# A nanobody against a SiaC family protein

The target is a SiaC family regulatory phosphoprotein domain-containing protein from unclassified Bacteroidota, possibly represented here by a single domain. All structures and binding outcomes below come from computation rather than measurement.

Target sequence: MKPLIIEPTFDTPEIVLDKQKGHFSFSGRSMPENPKEFFNPIIEWIDSYMKNPLNETHVIFKLEYFNTVSSRRIMEILEQFSELLNSGNKIKIDWYYEENDLDMKKAGEEFSIIVGIPIETLIVN

Starting nanobody (VHH): QVQLQESGGGLVQAGGSLRLSCAASGSDISSSAAGWYRQAPGKQREFVAISSETLIYYAGSVKGRFTISRDNAKNTVYLQMNSLEPEDTAVYYCNVLVSSELYWGQGTQVTVSA

Residues are numbered sequentially along each chain, not by an antibody scheme.

The nanobody sits on the end of a target helix and the loop and strand that follow. Its A33, F47 and I50 gather around the target's hydrophobic I113 and I114, while framework Y37 hydrogen-bonds to the target backbone from I113 to G116. In CDR2, S52 and T54 hydrogen-bond to target E110, and E53 forms a salt bridge with target K106.

In CDR3, L97 lies against the helix, L102 covers the target's G116–P118 loop, and S100 reaches the strand at E120 and T121. Each mutant is built from and compared with the incumbent, the best design so far.

## I50L+E53Y+L97H

Next to the starting design, the I50L+E53Y+L97H mutant is predicted to bind better. L50 keeps the contacts with target E110, I113 and I114, while Y53 gives up the salt bridge to K106. H97 still lies against target E109, S112 and I113, and adds a hydrogen bond to the I119 backbone, which a leucine side chain cannot make. Binder A33 and N95 also gain contacts with target E109 and I113, respectively.

This comparison cannot divide the credit. All three changes pass into the new incumbent.

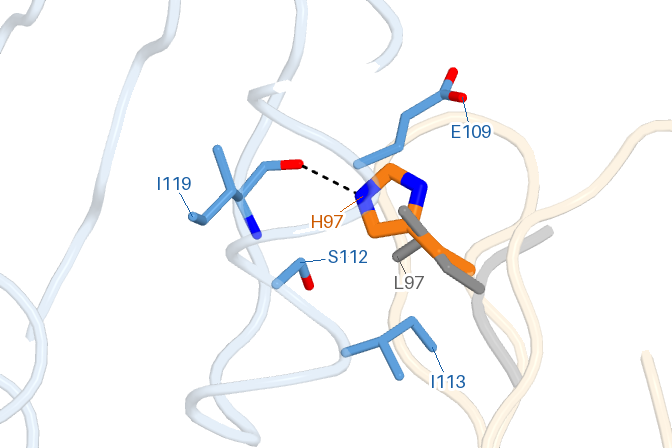
L97H beside target E109, S112, I113 and I119, with the old side chain gray, the new one orange and target residues blue. The close-ups each come from a single predicted structure, whose polar contacts are dashed; the text goes by what most predictions agree on, which may be fewer bonds.

## V96E

With V96E, the modelled grip on the target is about the same. Valine and glutamate both merely graze target I113, so this CDR3 position probably lies too far outside the interface for the charge to matter. The incumbent stays.

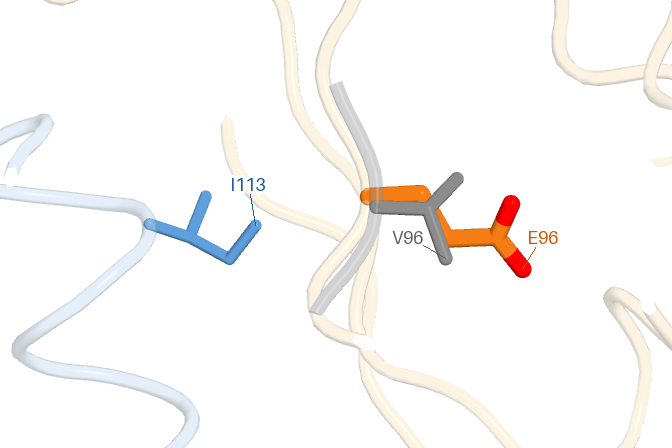
V96E near target I113.

## S52K

If S52K is introduced, the predicted verdict is severe impairment. The small serine rests against target E110 and hydrogen-bonds to it, whereas the mutant cannot be placed reliably. Lysine could in principle pair with glutamate, but may be too long for this close approach. S52 is kept.

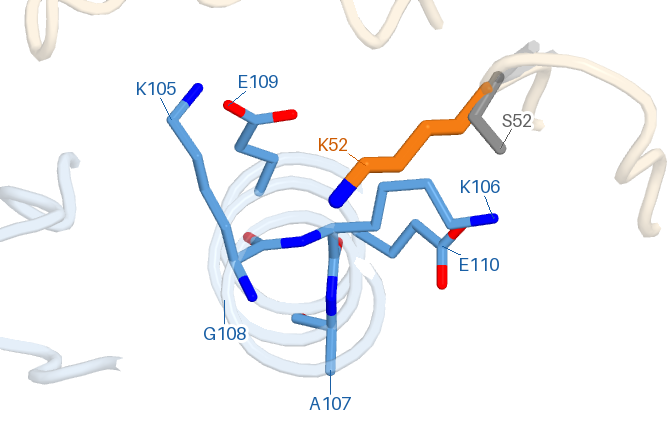
S52K laid onto the incumbent's pose, beside target K105 through E110.

## L102M

Against the incumbent, L102M is expected to bind far worse. Leucine covers target G116, I117 and P118, and with methionine no dependable binding arrangement emerges. Both are hydrophobic, which suggests that leucine's compact, branched shape matters on this loop. The change is dropped.

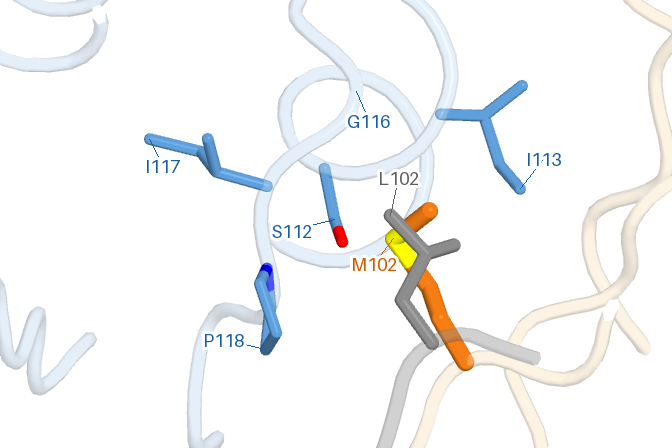
L102M with target S112, I113 and G116 through P118.

## L50V

With L50V, the computed grip is far weaker. L50 spans target E110, I113 and I114, but the mutant's placement is uncertain. Valine is one carbon smaller and may fail to fill the space against the helix. The incumbent keeps leucine.

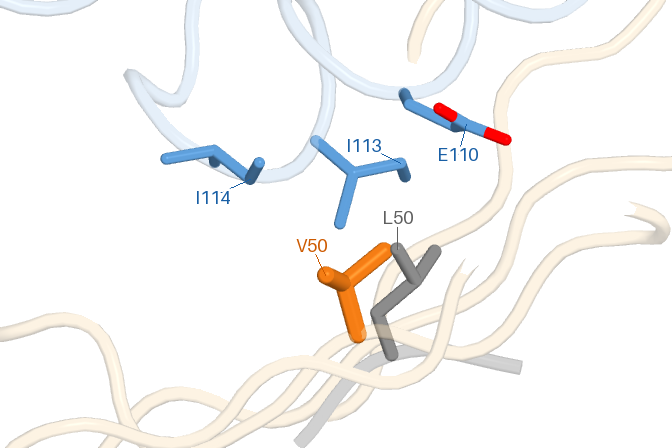
L50V facing target E110, I113 and I114.

## L102G

Introducing L102G brings a large predicted impairment, and the change is discarded. Glycine removes the side chain that covers the target's G116–P118 loop and makes the backbone more flexible. Either effect could explain why no convincing complex is found.

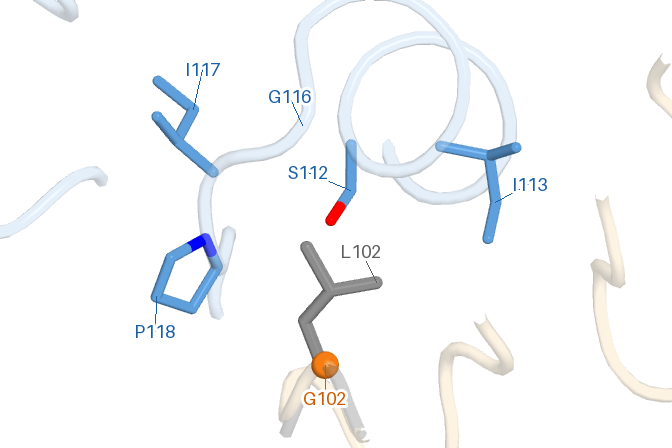
L102G overlaid on the incumbent's pose, with target S112, I113 and G116 through P118.

## H97L

Compared with the incumbent, the H97L reversion is predicted to bind far worse. It removes the ring that hydrogen-bonds to the backbone of target I119, and the pose becomes doubtful. Histidine therefore matters in this background and is retained. The lost bond may not be the whole explanation, since leucine sits against the helix in the starting design.

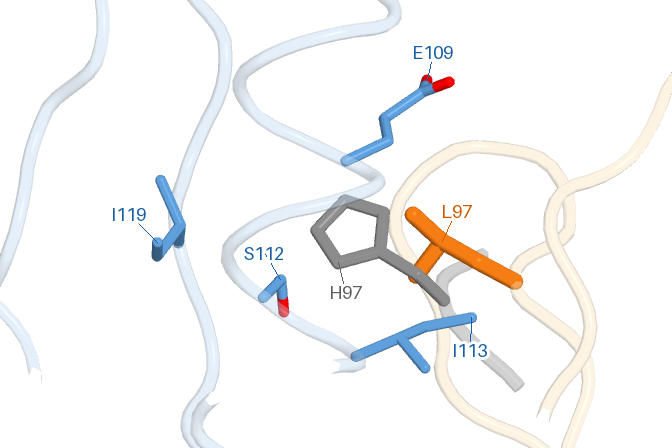
H97L among target E109, S112, I113 and I119.

## H97K

With H97K, the nanobody's expected hold is much poorer. Histidine combines contact along the target helix with its bond to I119, while the lysine mutant has no trustworthy placement. Lysine can also donate hydrogen bonds, but a flexible, charged chain seems a poor substitute for a flat ring. H97 stays.

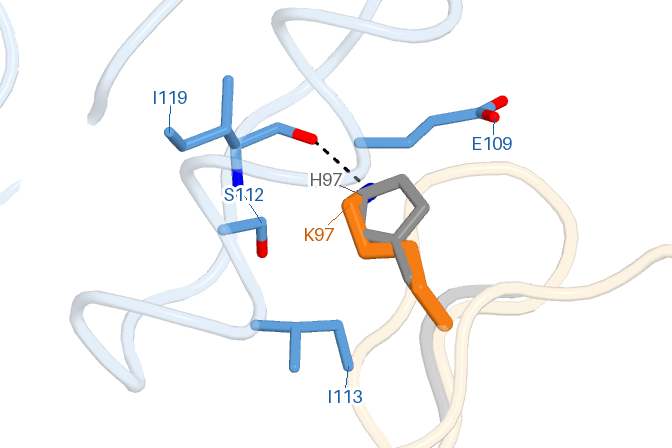
H97K with target E109, S112, I113 and I119.

## L50K+S52T+S100G

If L50K+S52T+S100G is introduced, modelled binding is badly impaired. The complex is too uncertain to show new contacts. Lysine brings charge toward target I113 and I114, threonine adds bulk beside E110, and glycine removes the side chain next to E120. Any of these could be responsible, and none is carried forward.

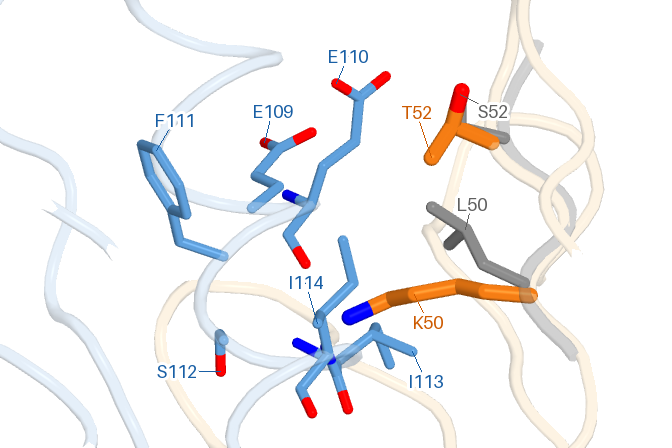
L50K and S52T laid onto the incumbent's pose, along target E109 through I114.

## A34W

Next to the incumbent, A34W is predicted to bind about equally well. Despite its size, tryptophan at this CDR1 position only brushes target I113, as alanine does. The contacts of binder A33 with target E109 and binder N95 with target I113 disappear, apparently at little cost. The incumbent is unchanged.

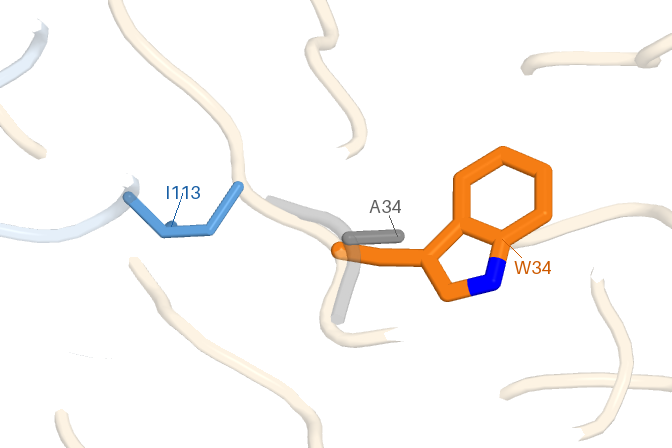
A34W near target I113.

## S52R

With S52R, the predicted grip is far worse. Serine's hydroxyl, a partner for target E110, is gone, and the mutant finds no well-defined position. As with lysine, an opposite charge does not seem to compensate for a long side chain in a close fit. Serine remains.

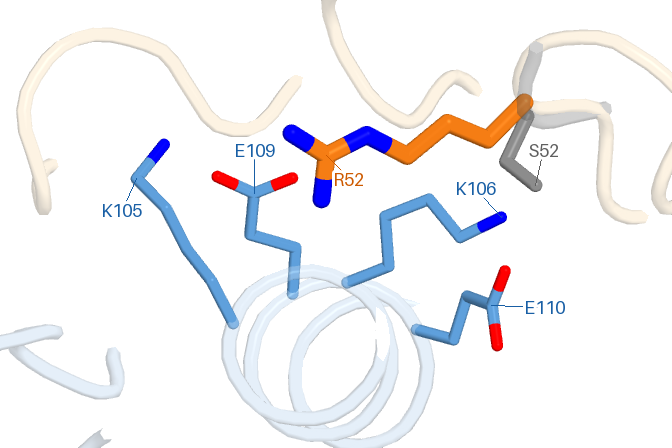
S52R overlaid on the incumbent's pose, with target K105, K106, E109 and E110.

## L50M+V96M+S100H

For L50M+V96M+S100H, the computed verdict is impairment. M50 meets the same target residues as leucine, and M96 stays peripheral. H100 still touches target E120 but loses serine's hydrogen bond to the T121 backbone, and binder N95 parts from target I113. The missing bond is a plausible cause, though no change is isolated. All three are dropped.

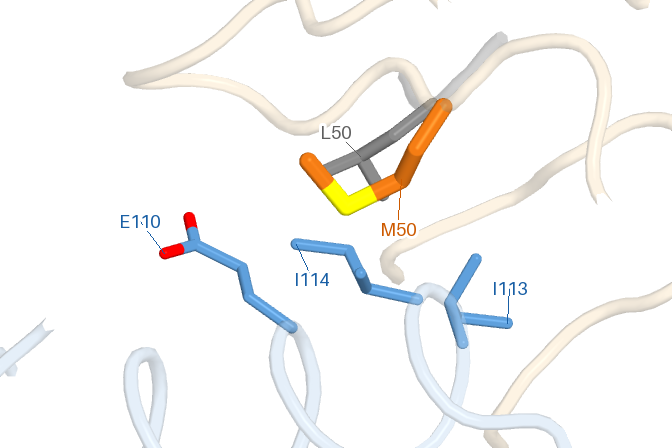
L50M against target E110, I113 and I114.

## Y53E

Relative to the incumbent, Y53E is expected to bind better. Tyrosine scarcely reaches target K106, whereas the restored glutamate forms a salt bridge with it, the likely source of the gain. The earlier I50L+E53Y+L97H mutant thus probably improves despite its tyrosine. The new incumbent carries L50, E53 and H97.

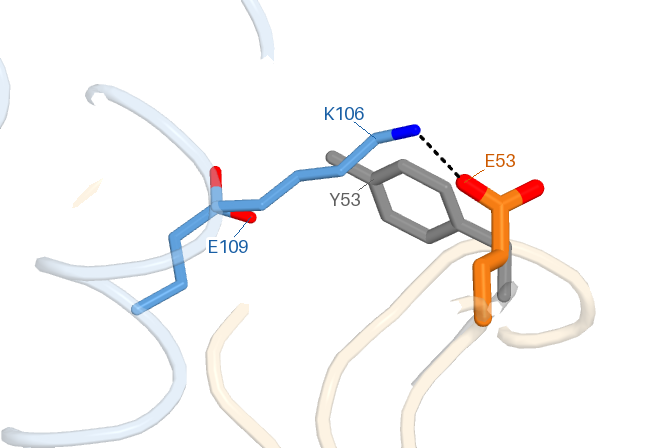
Y53E beside target K106 and E109.

## H97Y

With H97Y, the nanobody is predicted to grip the target better. Tyrosine preserves the contacts with target E109, S112 and I113 and the hydrogen bond to the I119 backbone, and now also packs against I119. Binder L102 gains contact with target I113, while binder A33 loses target E109. The larger ring appears to fill the space between helix and loop more completely while still supplying a donor. This mutant becomes the incumbent.

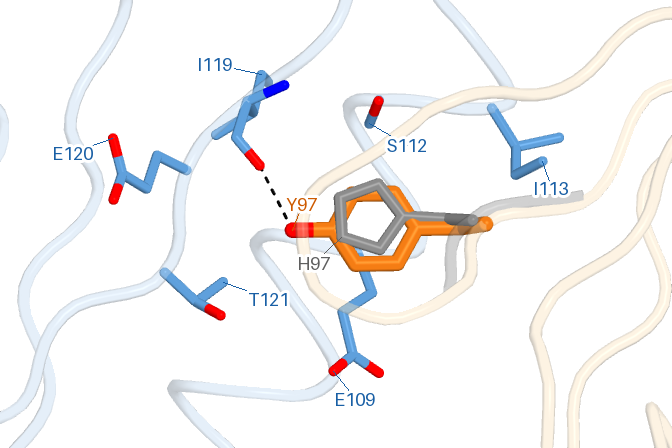
H97Y with target E109, S112, I113 and I119 through T121.

## L102F

If L102F is introduced, predicted binding suffers heavily. Phenylalanine keeps target I113, G116 and P118 but trades I117 for S112. Its neighbours are affected too: binder S100 loses both E120 and T121 on the target, and binder W104 leaves target G116. The bulkier ring may push CDR3 out of its seat. L102 is retained.

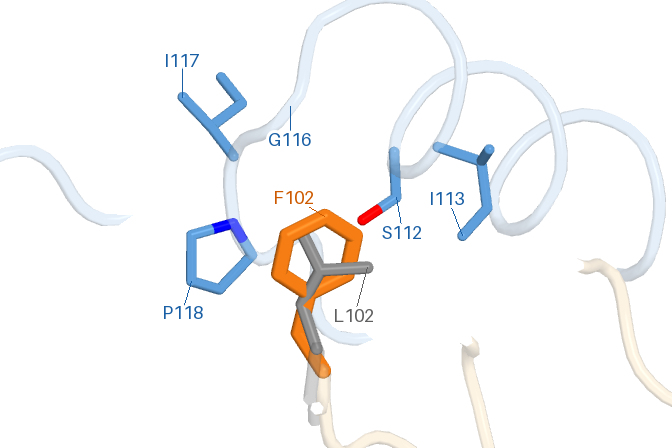
L102F beside target S112, I113 and G116 through P118.

## Y97R

Next to the incumbent, Y97R is modelled as binding far worse. Arginine keeps the bond to the target I119 backbone and adds a salt bridge with E109 and a hydrogen bond to T121. However, it no longer packs against S112 or I119. Binder S100 also loses its bond to target T121, and binder L102 its contact with target I113. New polar contacts, which carry a cost in shedding water, apparently cannot replace the ring's fit. Y97 stays.

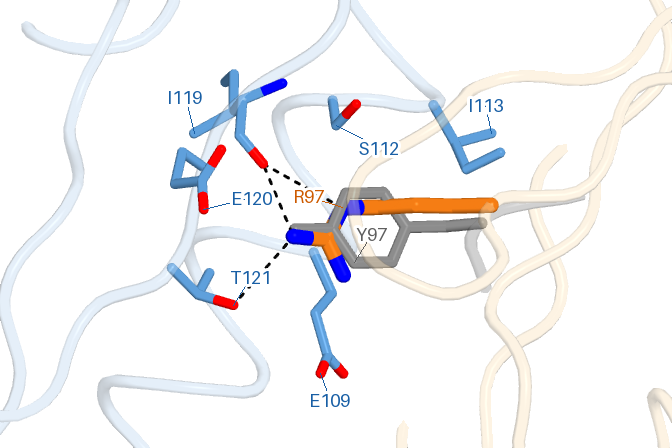
Y97R among target E109, S112, I113 and I119 through T121.

## A34V+L50I+S100R

With A34V+L50I+S100R, the expected grip is weaker. V34 remains marginal, and I50 touches the same helix residues as leucine. R100 gains a salt bridge with target E120 but gives up the T121 backbone bond. Binder Y57 and L102 also lose contact with target I114 and P118, respectively. No single change can be blamed, and the incumbent stands.

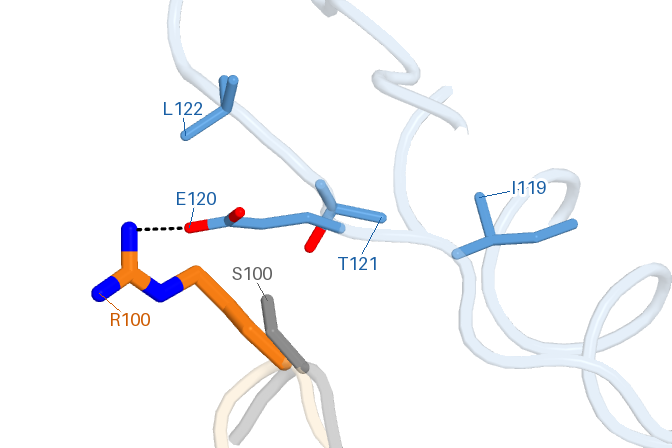
S100R alongside target I119 through L122.

## The resulting design

The best design overall is the H97Y mutant, which differs from the start by I50L+L97Y. It is predicted to bind far better than the starting nanobody, with a confidently modelled interface.

Final sequence: QVQLQESGGGLVQAGGSLRLSCAASGSDISSSAAGWYRQAPGKQREFVALSSETLIYYAGSVKGRFTISRDNAKNTVYLQMNSLEPEDTAVYYCNVYVSSELYWGQGTQVTVSA

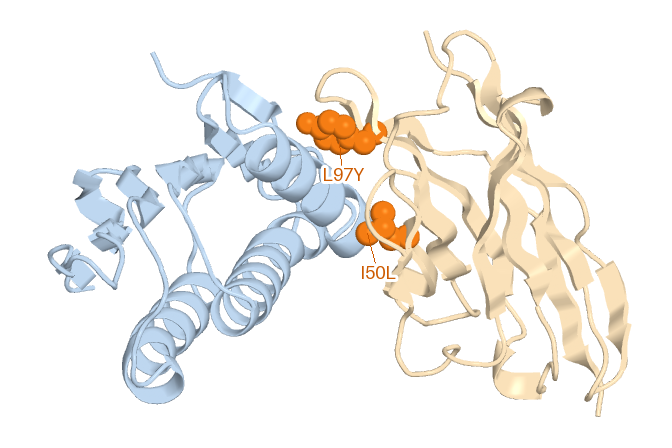
The whole final complex, with the target pale blue, the binder pale orange and the changed side chains L50 and Y97 as orange spheres.

## What this target wants from a binder

The predictions favor closely fitted hydrophobic side chains over the target's helix end and loop. Leucine at binder position 50 suits target I113 and I114, and valine does not. Isoleucine and methionine appear only in combined comparisons, so their own effects remain unresolved. At binder position 102, leucine is strongly preferred to glycine, methionine or phenylalanine.

At binder position 97, they favor an aromatic ring that can hydrogen-bond to the target I119 backbone, with tyrosine ahead of histidine. Around this core, they favor small, polar S52 against target E110, acidic E53 against K106 and, less certainly, S100 against the T121 backbone. Binder Y37, F47, T54, L55, Y57 and W104 complete the modelled interface but are never varied.

Peripheral binder positions 34 and 96 tolerate the single changes tried, without predicted gain. The changes to avoid are long, positively charged side chains at 52 or 97, even with target glutamates nearby, and alterations of size or shape at 102.